How can a binder cover a patch of oily side chains while also accommodating the arginines and aspartates among them? That is the problem posed by this site on a CheW-like domain-containing protein from Chloroflexus, here paired with a 92-residue helical minibinder.

Target sequence: MILLIETVARRYVCRQHDVDSVGLATQAEQDERGRRIMRHHLGPLLDPADPPASGRLHALTINLRRRVVELVVPRVDLLAEAPVIVPLAPFLTARLRLPWANGVALLDDQPVIVLDLRRMAADLALGLRLAHA

Starting binder: NEDEDFKEFLELFKDFLIFMSEEQAKEFKKEFAKQMEKAKTPEEKLKVMFEMLIIPKAAKELMEQNMKRLKISPEALKNPKNQKMLEDFLKQ

Backbone model:
Amino acid sequence: MILLIETVARRYVCRQHDVDSVGLATQAEQDERGRRIMRHHLGPLLDPADPPASGRLHALTINLRRRVVELVVPRVDLLAEAPVIVPLAPFLTARLRLPWANGVALLDDQPVIVLDLRRMAADLALGLRLAHA
Amino acid sequence: NEDEDFKEFLELFKDFLIFMSEEQAKEFKKEFAKQMEKAKTPEEKLKVMFEMLIIPKAAKELMEQNMKRLKISPEALKNPKNQKMLEDFLKQ
Repeated sequence: MILLIETVARRYVCRQHDVDSVGLATQAEQDERGRRIMRHHLGPLLDPADPPASGRLHALTINLRRRVVELVVPRVDLLAEAPVIVPLAPFLTARLRLPWANGVALLDDQPVIVLDLRRMAADLALGLRLAHA
Repeated sequence: NEDEDFKEFLELFKDFLIFMSEEQAKEFKKEFAKQMEKAKTPEEKLKVMFEMLIIPKAAKELMEQNMKRLKISPEALKNPKNQKMLEDFLKQ
């Protein structure tokens, strides 16, 4: 099962199993087990030119051992049919700063980047970021 | 139309640049340009473009499907507008 994720400026997909839950974004600082929630707007996290969204927002929640990571986006949809997903060439993956993109999904006539949200959440919990400047 | 389809396909390459440093992007474009220079036919050039994104063995069957879905064919690479767009992308 594949999730379609829309930021203000871009579209991405991820595998549904990368995410533990999808819900409305909140302002909670801890989950029910007392783990700290790290919250990031997905758009500017990946591309500084992709502004943070406003209004009614969704959170993609990834539960890690010691942290909860919430990625905030304006829209998430479950795709009714799984698109074809192709893996990235090793030459391309070797040149990505972090392995947060791991495929291309073919949505109708549009290619869309596949994100590895679980790896992204793990790296964010370790303080790793894309260095845009 | 075919011009917009090629432009959208090229935008995918640009989208992957957000995951690279400036130095990595320059290296990627330089190798991409090198491989394109070796390709002699539009068919070979389009194959290089797909292989810069996806693994070669998995690409063979899916490349034919992807070309149909994206409405991208070797004919797109014969169009001077598309050649110009690609050259501009690679020179940045």

All structures and binding effects described here are computed, not measured.

What happens when binder isoleucine 54 changes to phenylalanine and isoleucine 55 to valine?

Prediction: The modelled interaction gets much stronger. In this loop, Phe54 keeps the contact with target Val86 and also reaches Val104, while Val55 only grazes the prolines that Ile55 lay against. The ring plausibly fills hydrophobic space better, though neither change is tested alone. This mutant becomes the current lead.

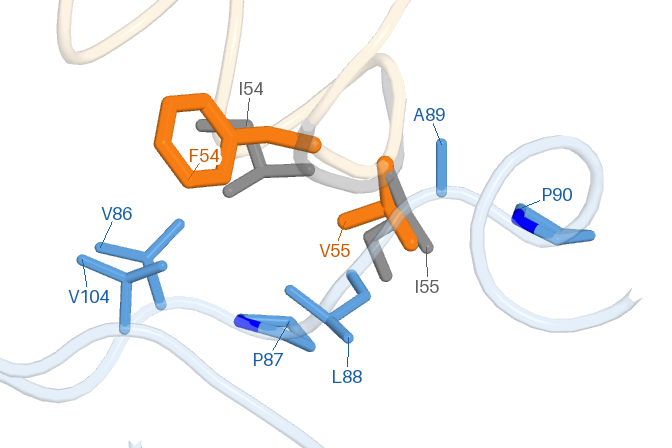
Isoleucine 54 to phenylalanine and isoleucine 55 to valine, with old side chains gray, new ones orange, and target residues including Val86, Pro87 and Val104 blue. Throughout, dashed lines are the polar contacts of just the one model drawn; the description keeps to bonds found in a majority of the models.

Does changing leucine 70 to asparagine, in a later binder loop, matter?

Prediction: Predicted affinity holds about level, and the current lead stays. Contacts with target Leu106 and Pro111 disappear, but binder Arg69 gains a salt bridge to target Asp109, which may compensate.

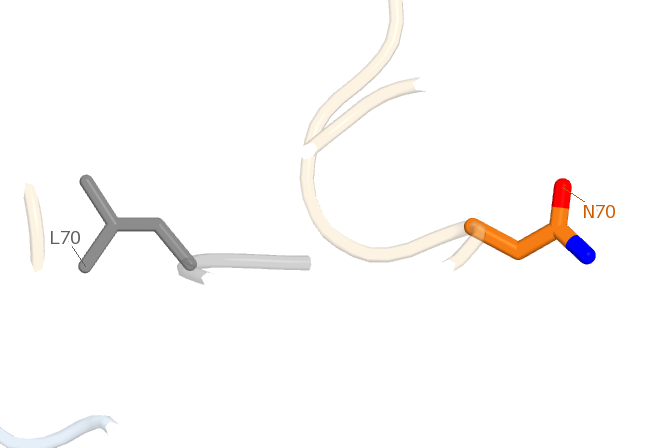
Leucine 70 to asparagine, with the old binder overlaid on the new pose.

What about glutamate 31 to lysine, in the binder's second helix?

Prediction: Predicted affinity decreases, so Glu31 stays. Either side chain rests against target Phe91, but lysine brings a positive charge near target Arg95, and the two probably repel.

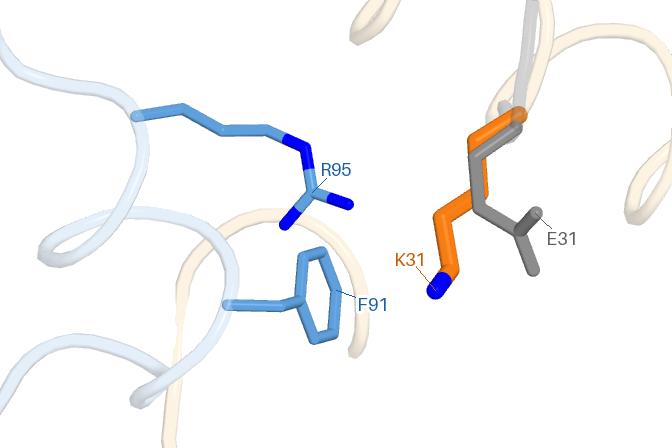
Glutamate 31 to lysine, beside target Phe91 and Arg95.

How does the binder respond to changing methionine 20 to glutamate?

Prediction: It is far less likely to bind, by the model. Met20, in the loop after the first helix, touches target Leu96. The mutant has no reliable bound position, but the cost of putting a charge against a hydrophobic neighbor is a reasonable explanation.

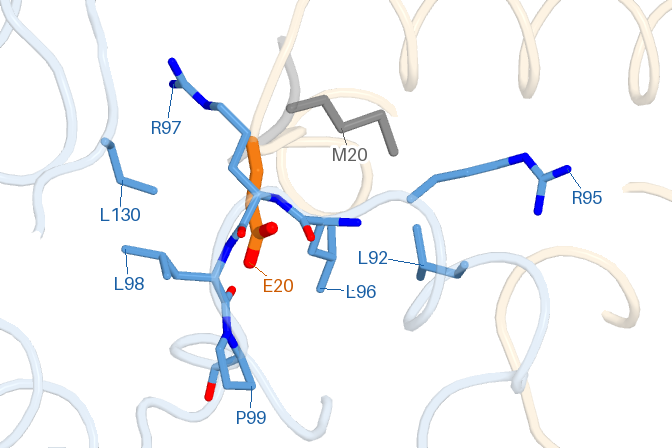
Methionine 20 to glutamate, overlaid on the earlier pose near target Arg95, Leu96 and Arg97.

Suppose binder glutamine 24 changes to glutamate and leucine 53 to lysine?

Prediction: The modelled interaction gets much weaker, and the pair is dropped. In the current lead, Gln24 in the second helix touches target Arg95, and Leu53 in the third makes a backbone hydrogen bond with target Ala89. Lysine could keep such a bond, and without a trustworthy mutant complex the cause remains open.

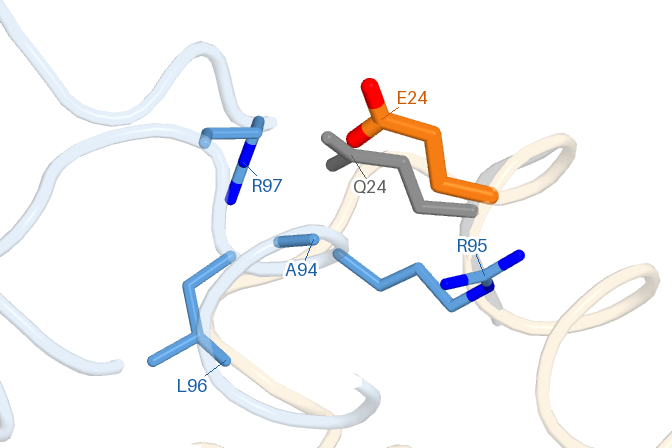
Glutamine 24 to glutamate, overlaid on the earlier pose near target Arg95 and Arg97.

What follows from changing binder methionine 20 to isoleucine and methionine 52 to glutamate?

Prediction: Predicted affinity decreases sharply. The methionines cover target Leu96 and Phe91 respectively, and the mutant cannot be placed with confidence. Branching at position 20, charge beside the aromatic ring, or both could be responsible.

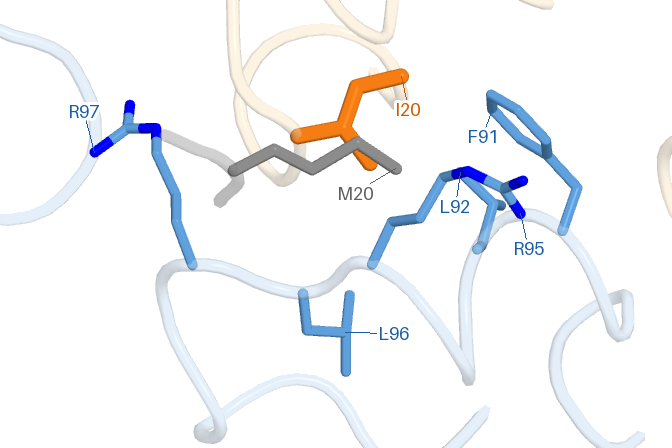
Methionine 20 to isoleucine, with target Phe91, Leu92 and Leu96.

How does alanine 58 to leucine, in the binder's fourth helix, fare?

Prediction: By the model, binding becomes far less likely. Ala58 just brushes target Val86 and Pro87, and leucine makes no consistent target contact. Its bulk may disturb the local fit, but the contacts do not explain so large a loss.

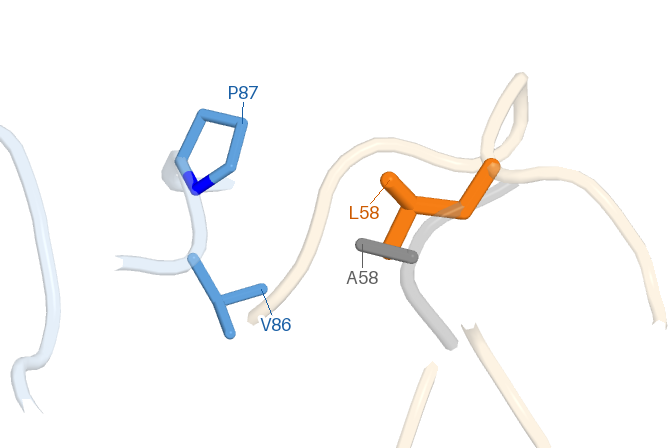
Alanine 58 to leucine, near target Val86 and Pro87.

What if binder glutamate 8 changes to lysine and valine 55 to asparagine?

Prediction: The modelled interaction is essentially unchanged, and neither change is kept. In the first helix, position 8 trades contact with target Gln110 and Pro111 for a hydrogen bond to the Asp109 backbone. Binder Asn55 bonds to target Pro87, backbone to backbone. New hydrogen bonds need not pay, since they replace bonds to water.

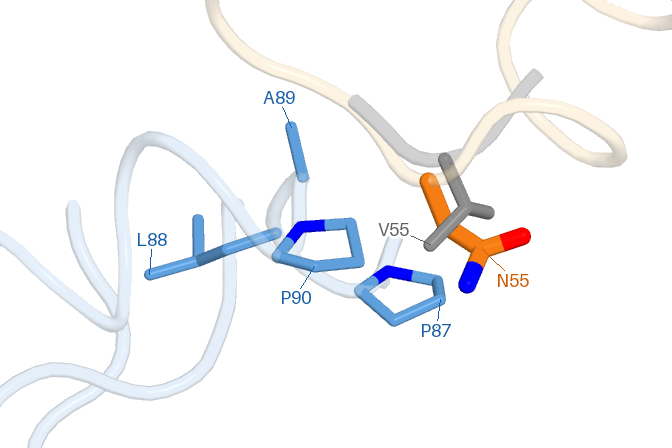
Valine 55 to asparagine, alongside target Pro87 through Pro90.

Where does changing binder methionine 52 to valine and arginine 69 to alanine take the design?

Prediction: Predicted affinity increases, making this mutant the current lead. Val52, in the third helix, still meets target Phe91, while loop residue Ala69 gives up arginine's contacts with target Val84 and Leu106. Binder Glu31 now reaches target Arg95. Shorter side chains may lose less freedom on binding, but the credit cannot be divided.

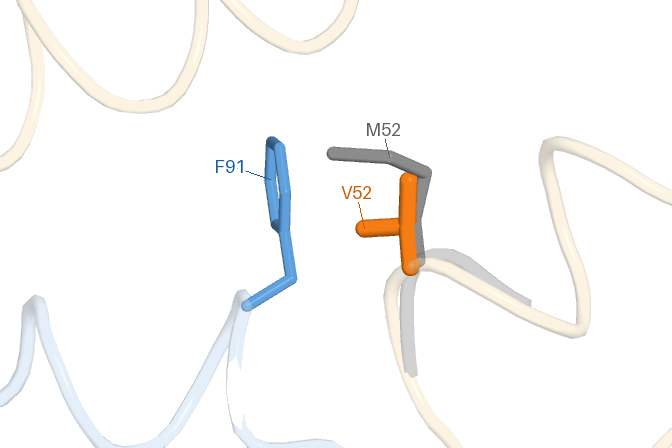
Methionine 52 to valine, beside target Phe91.

What comes of changing binder phenylalanine 19 to tryptophan and valine 52 to tyrosine?

Prediction: The modelled interaction weakens greatly. In the first helix, Trp19 keeps most of phenylalanine's hydrophobic partners and hydrogen-bonds to the target Leu46 backbone, but loses target Ile113. Binder Ile18 leaves target Arg10 and Leu46, while Tyr52 stays on target Phe91. Either larger ring may force a poorer fit.

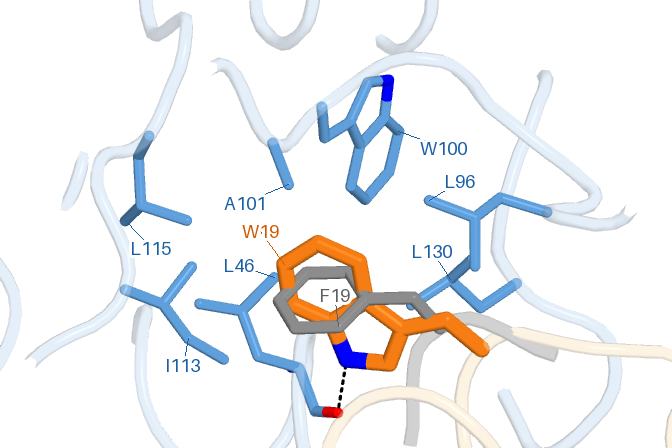
Phenylalanine 19 to tryptophan, among target Leu46, Trp100, Ile113 and Leu115.

And binder glutamine 24 to methionine, together with valine 52 to glutamate?

Prediction: This mutant is much less likely to bind, by the model. Gln24 touches target Arg97 and Val52 touches target Phe91 in the current lead, but no dependable complex emerges for their replacements. Glu52 again accompanies a large loss, suggesting, without proving, that charge suits this spot poorly.

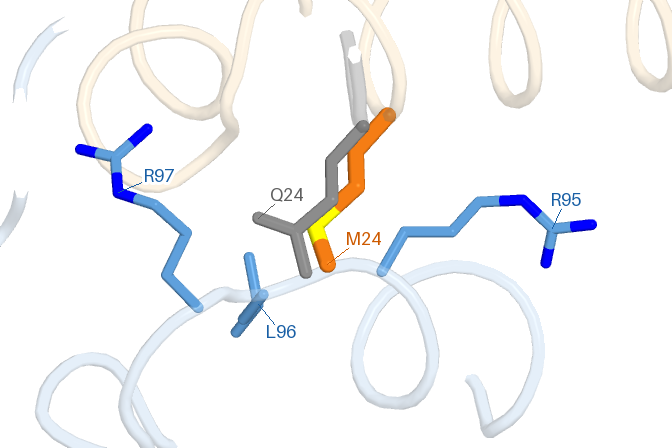
Glutamine 24 to methionine, near target Arg95, Leu96 and Arg97.

What is the effect of binder methionine 20 to isoleucine with alanine 69 to lysine?

Prediction: Predicted affinity decreases steeply. Met20 lies against target Arg95 and Leu96, whereas Ala69 has no stable partner. The mutant's placement is uncertain, but suspicion falls on Ile20, now shared by two unfavorable pairs.

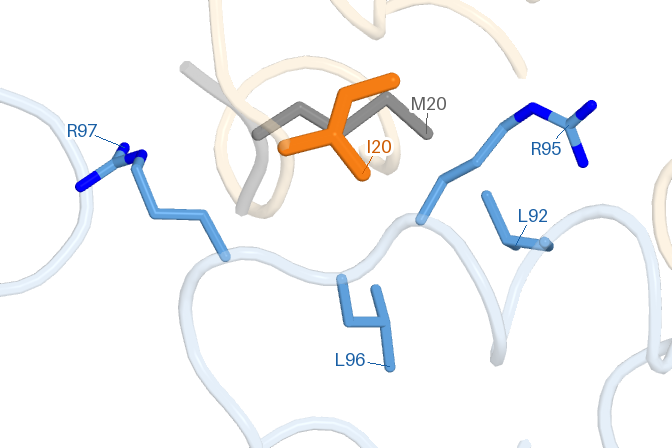
Methionine 20 to isoleucine, with target Leu92, Arg95 and Leu96.

How does binder glutamine 24 to arginine compare?

Prediction: The modelled interaction gets weaker. The residue shifts from target Arg97 to Arg95 and hydrogen-bonds to the Ala94 backbone. Adding positive charge near two arginines may cost more than that bond returns.

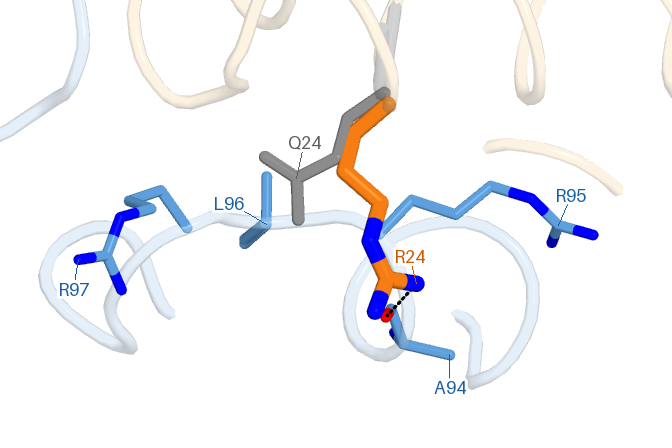
Glutamine 24 to arginine, near target Ala94, Arg95 and Arg97.

What happens with binder valine 52 to threonine and phenylalanine 54 to leucine?

Prediction: There is a large decrease in predicted affinity, so the current lead stands. Both positions keep their target partners, Phe91 for the first and Val86 and Val104 for the second, though binder Glu31 loses target Arg95. Those contacts hardly explain the drop; a polar hydroxyl or the missing ring may make the packing poorer.

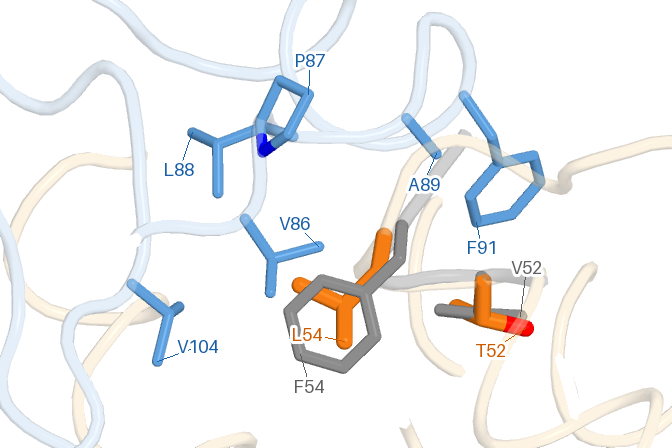
Valine 52 to threonine and phenylalanine 54 to leucine, with target Val86, Phe91 and Val104.

What does binder glutamate 8 to lysine do alone?

Prediction: The mutant is more likely to bind, by the model, and becomes the current lead. Glu8 has no lasting contact in this background, whereas Lys8 hydrogen-bonds to the target Asp109 backbone and touches Gln110 and Pro111. Positive charge probably suits this acidic loop. Earlier, Asn55 or the different background may have hidden the benefit.

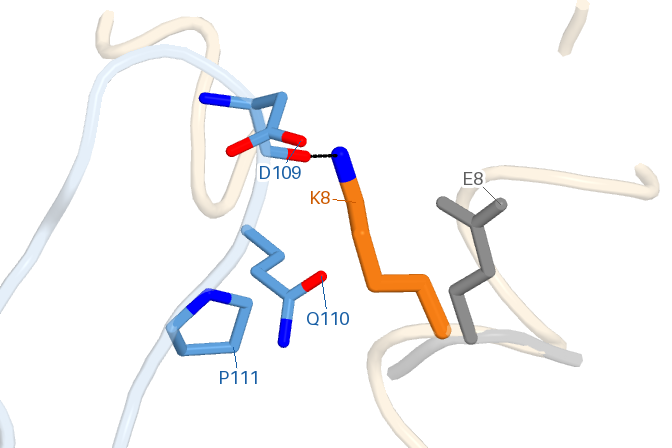
Glutamate 8 to lysine, beside target Asp109, Gln110 and Pro111.

What does binder glutamine 24 to glutamate do alone?

Prediction: Predicted affinity stays about the same, and Gln24 is retained. A salt bridge with target Arg97 replaces a hydrogen bond to its backbone and a contact with Arg95, apparently an even trade. This points toward binder Lys53 as the trouble in the earlier pair, although the background differs.

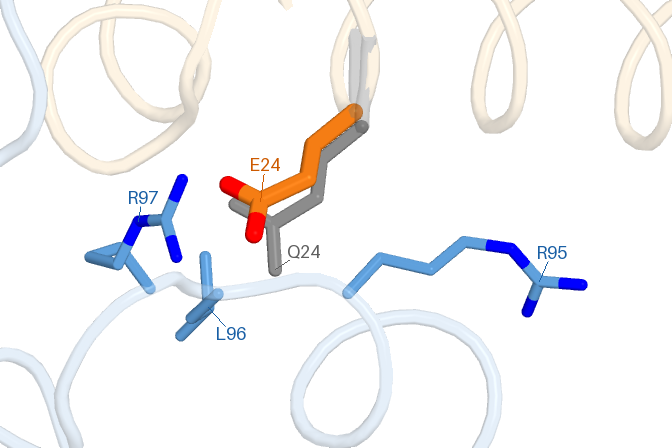
Glutamine 24 to glutamate, near target Arg95, Leu96 and Arg97.

The best design overall ranks far above the start in predicted binding. It carries glutamate 8 to lysine, methionine 52 to valine, isoleucine 54 to phenylalanine, isoleucine 55 to valine and arginine 69 to alanine.

Final binder: NEDEDFKKFLELFKDFLIFMSEEQAKEFKKEFAKQMEKAKTPEEKLKVMFEVLFVPKAAKELMEQNMKALKISPEALKNPKNQKMLEDFLKQ

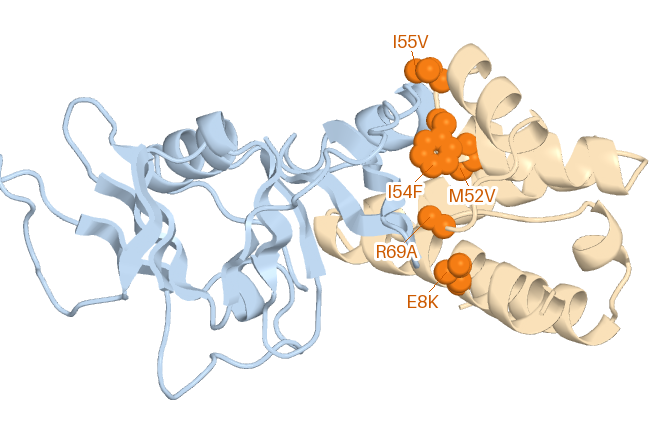
The final complex, with the target pale blue, the binder pale orange, and side chains that differ from the start as orange spheres.

The predictions favor a closely fitted hydrophobic center. Binder Phe16 and Phe19 cover the target surface around Ala101 and Ile113, and flexible Met20 meets target Leu96. Binder Phe28 and nonpolar Val52 lie against target Phe91, and aromatic Phe54 spans target Val86 and Val104. The preferences at positions 19, 52 and 54 rest on paired changes.

Around that center, the favored binder keeps backbone hydrogen bonds from Phe19 and Leu53, a salt bridge from Asp15 to target Arg10, lysine at position 8, small alanine at 58, and glutamine or glutamate at 24. The model argues against positive charge at binder positions 24 and 31, glutamate at 20 and leucine at 58. Less certainly, it also disfavors isoleucine at 20, tryptophan at 19, polar side chains at 52 and lysine at 53.